Student: The target is an alcohol dehydrogenase catalytic domain-containing protein from Trebonia sp.: MRAVVHDGRPWSLRVADDWPEPSAGSGQVVVRVLGVGICGSDLALLSGARRAPGYPWVPGHEAFGEVVATGDGVSRDRAGQRVVIEPNYPCLRCPACRSDRTSMCPDRVIVGFTAPGTLAARVAVPAAFAWPVPG

The starting design is a 90-residue minibinder: HEESYSSPDLEEVKARASDFLSPEILNLVELQFELFTEPGAKVRYSVRIIEEGEVVTKIFDPLNLETGQIVEVTVIVDRGEIEIHLLLRN

Backbone model:
């Protein structure tokens, strides 16, 4: 798929045509990206003021799109839904999350900063954090 | 109103936006256009720059939408904070 990738040098960006396609894992959906939001924190990463977890890196924090695949445990009725991707969400796997204290999650997923960003043709996210929107 | 008879190409969009945006932000906008532009696709480019709640530039030709998609990028500048929003629409 196409994605915008950052190689870690300040403002070094390119479109990659052969970026790996995401697959919908258990409890996940794949979203075809129809809109992207980039904020000051993304710009700090691109300028070199903040480092990504690894390089090359796909930036992009917020997204809107359409569900095109559903993983195990996700209703097939989610396919075709217009969704907004939650840009910052609890990991759902740590002790705090397992005890229903998700606000205390030390391992929050932050799209574009701890997990691959939204400047790509498609992104995979937990179905719970792809919020259906009208229209 | 001079845009009612033709749409700007990507180079024209970049040239008109360069008075408002740094070269780094312009490159990011260009890469977003490239990301969503299929080879041989009929795509119209739109850039809207909003500074302190005021539209300071708009590069858009909605009257010439015969076929294809619009890739619209909105750059919002508010008290030195920059947000960039891309939307695909038809």
């Amino acid at each position: 798929m196409r994605a915008v990738v950052h190689d870690g040098r300040p403002w070094s960006l390119r479109v990659a045509d052969d970026w790996p396609e995401p697959s919908a894992g258990s409890g996940q959906v794949v979203v075809r990206v129809l809109g992207v939001g980039i904020c000051g924190s993304d710009l700090a990463l691109l300028s070199g003021a903040r480092r990504a977890p690894g390089y090359p890196w796909v930036p992009g924090h917020e997204a809107f799109g359409e569900v095109v695949a559903t993983g195990d445990g996700v209703s097939r009725d989610r396919a075709g839904q217009r969704v907004v991707i939650e840009p910052n969400y609890p990991c759902l796997r740590c002790p705090a999350c397992r005890s229903d204290r998700t606000s205390m999650c030390p391992d929050r997923v932050i799209v574009g900063f701890t997990a691959p960003g939204t400047l790509a043709a498609r992104v995979a996210v937990p179905a719970a954090f792809a919020w259906p929107v009208p229209g | 109103h001079e845009e009612s008879y033709s749409s700007p190409d990507l180079e024209e969009v970049k040239a008109r936006a360069s008075d408002f945006l740094s070269p780094e932000i312009l490159n990011l906008v260009e890469l977003q256009f490239e990301l969503f532009t299929e080879p041989g696709a009929k795509v119209r480019y739109s850039v809207r720059i909003i500074e302190e709640g005021e539209v300071v530039t708009k590069i858009f030709d909605p009257l010439n939408l015969e076929t294809g998609q619009i890739v619209e990028v909105t750059v919002i500048v508010d008290r030195g904070e920059i947000e960039i929003h891309l939307l695909l629409r038809n």

Where do they meet?

Tutor: The binder's fifth strand pairs with the target's backbone at L34, V36 and I38. Its second helix covers a largely hydrophobic patch including target V4, W11, V15, L43 and L119, with R2 at the edge. All structures and binding changes here are computed, not measured.

Student: The first candidate is H85F. The binder's H85, in the pairing strand, only grazes target V36, G37 and E62. How would you describe the impact on binding?

Tutor: Negative, most likely. F85 settles against target G37, while binder L31 loses target R14. Those contacts give no clear reason, and the starting design remains the current lead.

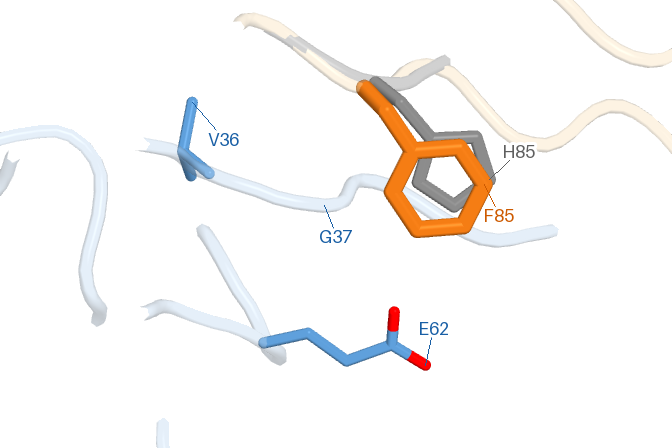
H85F near target V36, G37 and E62, with the old side chain gray, the new one orange and target residues blue. Here and below, any dashes link polar atoms that lie close in one sampled model; only those that persist from model to model count as bonds in the text.

Student: Next door, binder L86 makes a backbone hydrogen bond with target V36. Would L86H likely compromise the hold?

Tutor: Yes, likely compromising it. The backbone bond survives, so perhaps a polar ring suits these greasy surroundings less well than leucine.

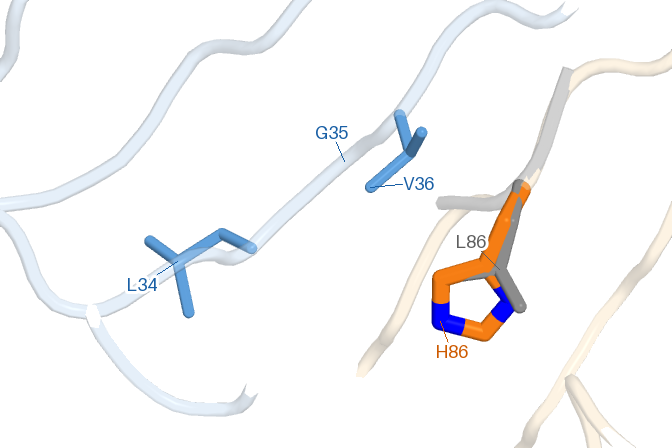
L86H with target L34, G35 and V36.

Student: Q32, in the binder's second helix, rests against target L119. Will Q32M let it engage more strongly?

Tutor: Yes, more strongly, by prediction. M32 touches both target L119 and I38, although binder L28 loses target I38 and binder L31 loses target V4. A flexible, nonpolar chain probably suits this patch better than an amide. This becomes the current lead.

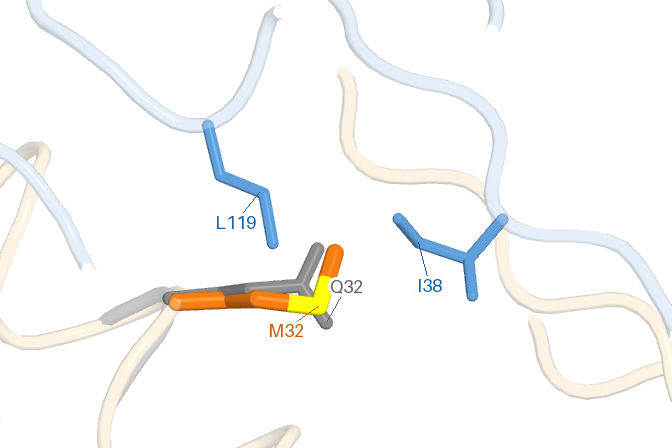
Q32M with target I38 and L119.

Student: Early in that helix, E24 lies against target W11. Can you tell me whether E24P damages the interface?

Tutor: No, binding likely holds. P24 still touches W11, suggesting that this contact needs no charge. With no clear gain, E24 stays.

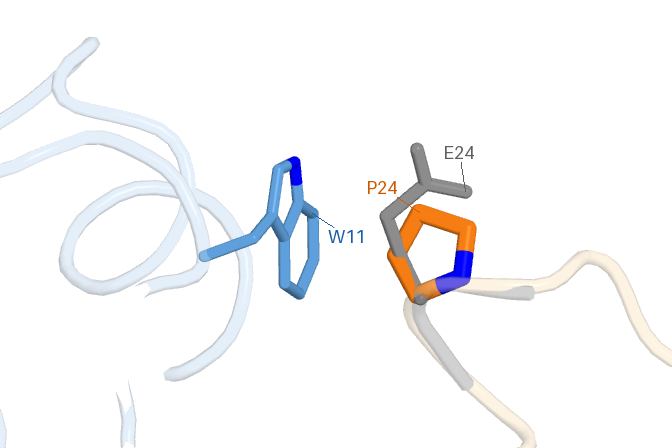
E24P with target W11.

Student: Now I25T, L35F and I82V together. Binder I25 touches target W11 and L43, binder L35 nestles among target R2, A3, V4, L119 and A120, and binder I82 meets target L43. Is binding better, or not?

Tutor: It's predicted to be worse. T25 loses L43 and only brushes W11, while V82 keeps L43. F35 adds target V15 and a backbone hydrogen bond to R2, but binder E34 and T37 lose their salt bridge and hydrogen bond to that arginine. Either lost packing or the disturbance around R2 could be responsible.

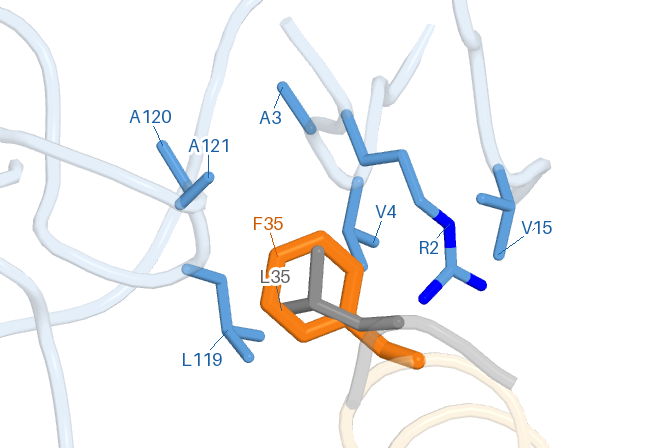
L35F among target R2, A3, V4, V15, L119, A120 and A121.

Student: Evaluate the effect of M32L, I82M and L86Y on affinity. Binder M32 touches target I38 and L119, I82 touches target L43, and L86 pairs with target V36.

Tutor: Predicted affinity decreases. M82 adds a backbone bond with target G40, and Y86 leans on V36. However, L32 misses I38, binder I25 and L28 lose target L43 and L13, and binder E34 loses its salt bridge. The helix may sit less snugly, though no single edit can be blamed.

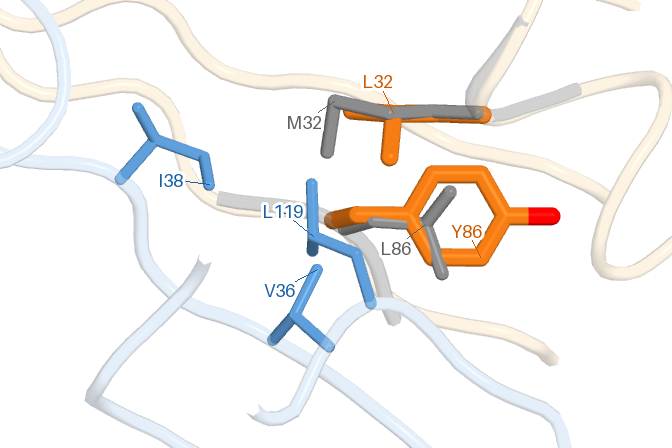
L86Y and M32L with target V36, I38 and L119.

Student: E51, in the binder's second strand, has no steady target contact. What is the impact of E51P?

Tutor: Negative, most likely. P51 makes no steady contact either, and binder I84 even gains target I38. Proline lacks a backbone NH and restricts strand geometry, so it may strain the binder's own sheet.

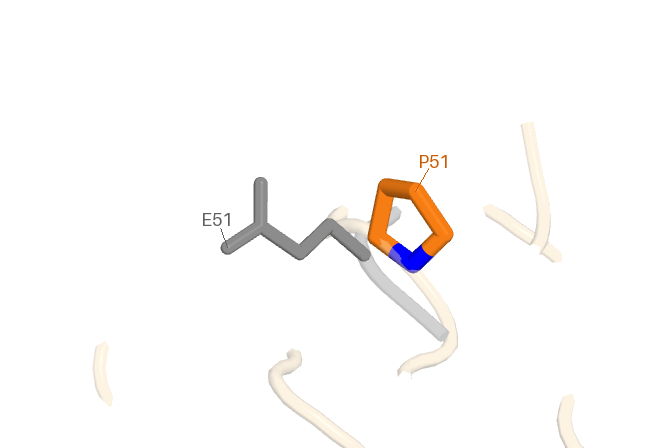
E51P, with no target residue close enough to draw.

Student: E54, in a binder loop, also lacks steady contact. Would E54D compromise the hold?

Tutor: Unlikely; the hold would probably tighten. D54 stays clear of the target, while binder I84 gains target I38 and binder M32 loses it. The contacts don't explain the improvement, since I84 made the same gain with E51P. This is now the current lead.

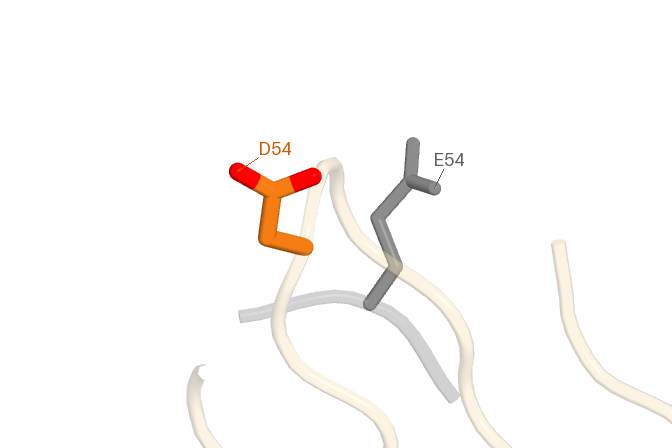
E54D, with the old binder laid onto the new pose and no target residue close enough to draw.

Student: Binder I82, in the pairing strand, leans on target L43. Will I82T alone let the binder engage more strongly?

Tutor: No, far less strongly, the prediction says. T82 still touches L43, and binder F36 gains target V36. A smaller, more polar side chain may cover leucine less well in this design, but no lost contact accounts for so large a drop.

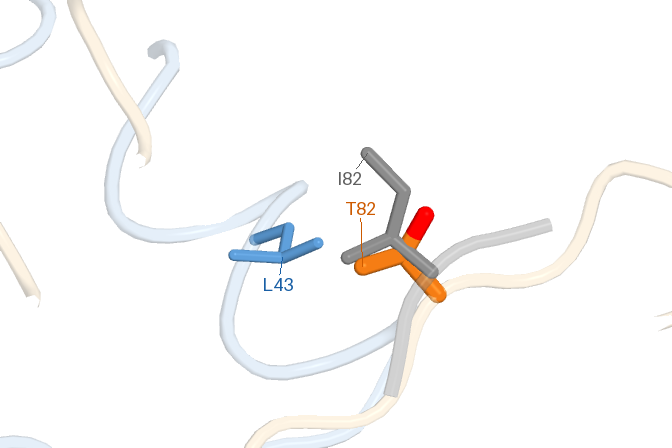
I82T with target L43.

Student: Consider E24V, E83Q and L88F. Binder E24 touches target W11, E83 skims target I38, and L88 meets target L34 through both packing and a backbone bond. Do these edits damage the interface?

Tutor: Yes, binding likely suffers badly. The prediction finds no trustworthy arrangement of the two proteins, so there are no new contacts to interpret and no way to single out a cause.

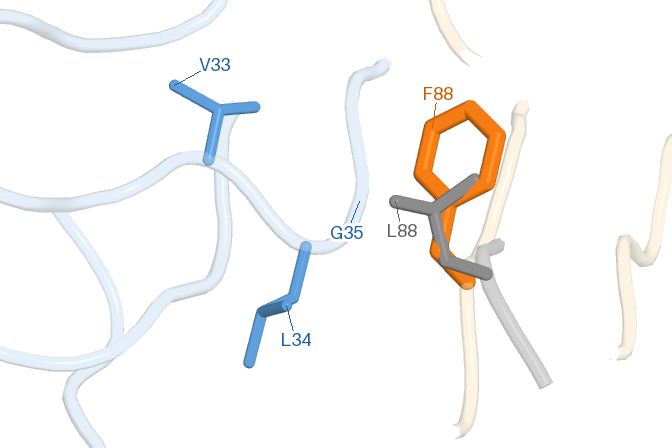
L88F with target V33, L34 and G35.

Student: What about F33Q, I82T and H85F? The binder's helical F33 has no steady target contact, I82 touches target L43, and H85 grazes target V36 and G37. Is binding better?

Tutor: No, it's predicted to be far worse. Q33 stays clear, F85 meets G37, and T82 only skims L43 and its neighbors. Despite gains by binder M32 and F36, binder L31, T37 and I84 lose contacts with target R14, R2 and I38. Removing F33 might also unsettle the binder's own packing.

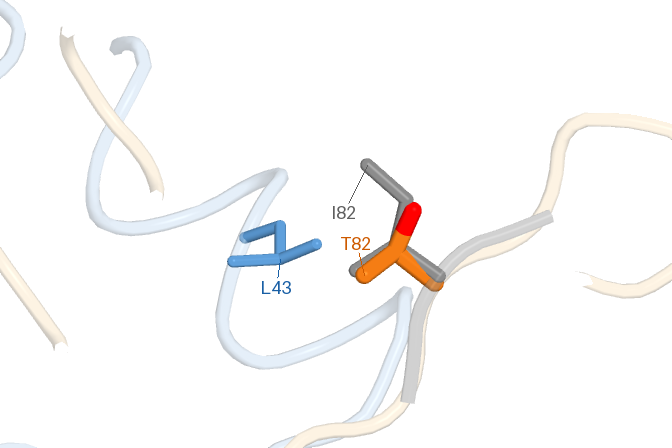
I82T with target L43.

Student: Evaluate H85F alone on the current lead, where H85 still brushes target V36 and G37.

Tutor: Predicted affinity decreases sharply. F85 again lies against G37, and binder I84 loses target I38. The larger ring may nudge the strand in this setting.

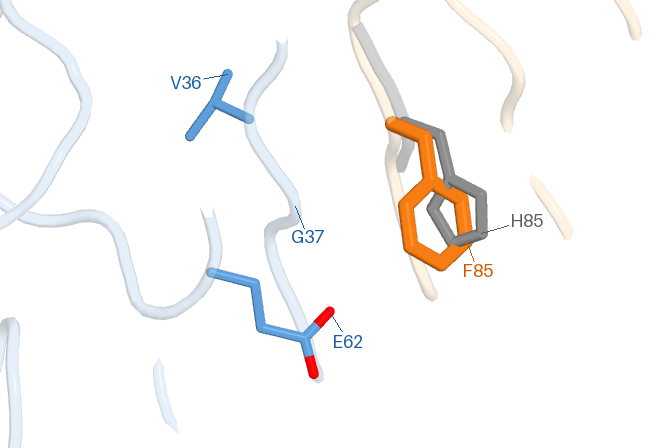
H85F near target V36, G37 and E62.

Student: Next come E34H, L87Q and L88K. Binder E34 hydrogen-bonds to target R2 and touches V15, binder L87 rests on target F64, and binder L88 pairs and packs with target L34. What is their impact?

Tutor: Negative, most likely. H34 keeps the R2 bond but loses V15. Q87 still reaches F64, while K88 retains only its backbone bond. Gains elsewhere don't compensate, plausibly because polar side chains now face hydrophobic partners and an acid beside R2 is gone.

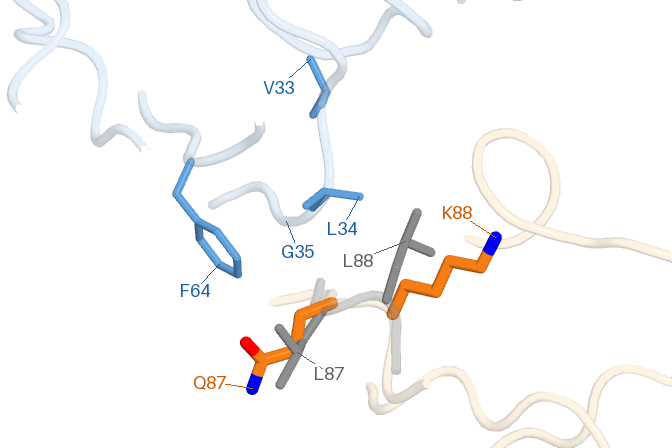
L87Q and L88K with target V33, L34, G35 and F64.

Student: Back to binder L35, among target R2, A3, V4, L119 and A120. Would L35I compromise the hold?

Tutor: Yes, likely so. I35 trades A120 for target V15, and binder T37 loses its hydrogen bond to R2, though nearby helix residues gain contacts. Isoleucine is the same size but branches closer to the backbone, so shape probably matters in this pocket.

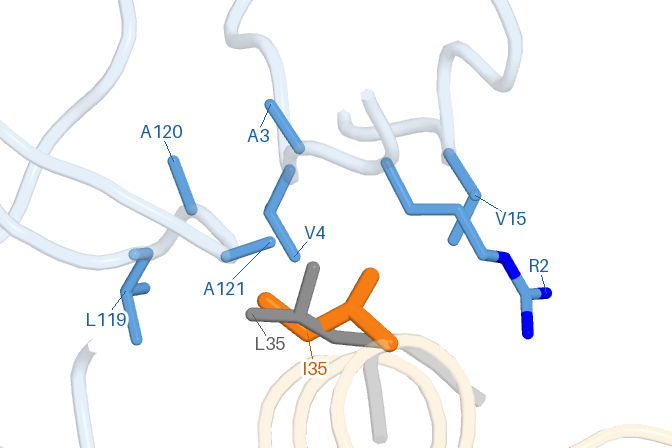
L35I among target R2, A3, V4, V15, L119, A120 and A121.

Student: Take K58V, I82T and H85F. K58, in the binder's third strand, has no steady target contact, I82 touches target L43, and H85 grazes target V36 and G37. Will the binder engage more strongly?

Tutor: Yes, more strongly, as modelled, and this becomes the current lead with all three edits. V58 stays off the target, T82 keeps L43, and F85 only brushes V36 and G37. The contacts don't explain why, given that I82T and H85F each fare badly alone. Valine favors strands and might steady the sheet, but K58V isn't tested separately, so the credit belongs to the combination.

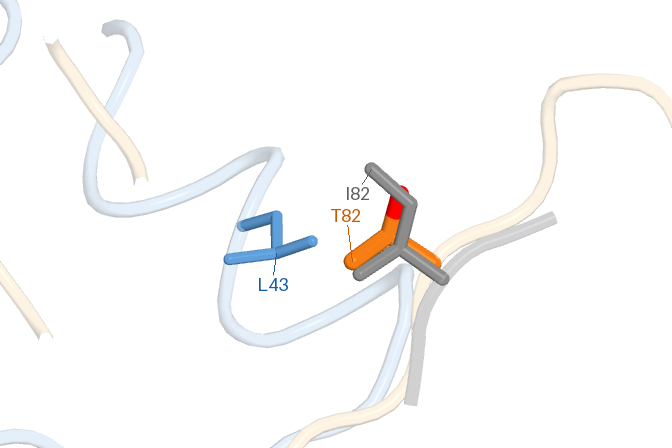
I82T with target L43.

Student: Now E24F, N27I and L35W, all in the second helix. E24 touches target W11, N27 skims it, and L35 fills the pocket between target R2 and L119. Do they damage the interface?

Tutor: Yes, binding likely suffers greatly. F24 keeps W11, while I27 drifts off it. W35 reaches target V33, V36 and A121 but loses A3, and binder L31 and I84 lose target V15 and I38. The bulky ring may displace the helix, although the other edits could contribute.

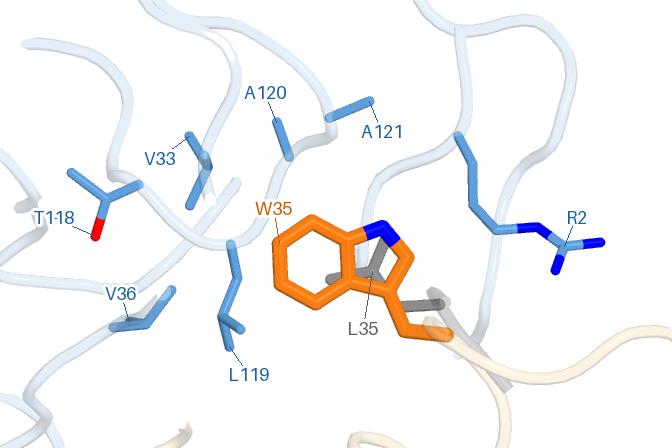
L35W among target R2, V33, V36, T118, L119, A120 and A121.

Student: Which design is best overall?

Tutor: The one carrying Q32M, E54D, K58V, I82T and H85F. Its predicted binding is far better than the start's, and its interface is modelled with confidence: HEESYSSPDLEEVKARASDFLSPEILNLVELMFELFTEPGAKVRYSVRIIEEGDVVTVIFDPLNLETGQIVEVTVIVDRGETEIFLLLRN

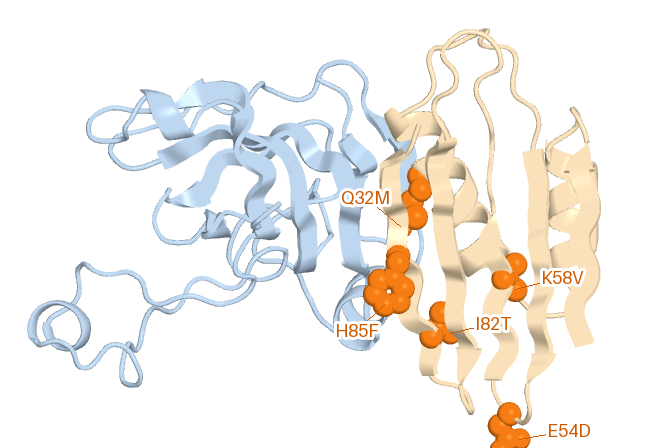
The final complex, with the target pale blue, the binder pale orange and side chains that differ from the start as orange spheres.

Student: So what does this target want from a binder?

Tutor: The predictions favor a strand whose positions 84, 86 and 88 pair with the backbone of target I38, V36 and L34, with aliphatic side chains there and at 87, beside target F64. On the helix, they favor leucine in the pocket at 35 and methionine at 32, by target I38 and L119. The best design also keeps hydrophobic I25, L28 and L31 along target W11, L43, L13 and V15, with binder E34 and T37 hydrogen-bonding to target R2. Binder position 24 tolerates proline.

They disfavor histidine at binder 86, proline at 51 and isoleucine at 35, and candidates with aromatics at 35 or polar residues at 87 and 88 also lose, though alongside other edits. Threonine at 82 and phenylalanine at 85 are favored only in combination with V58, so judge edits in context, including those away from the interface.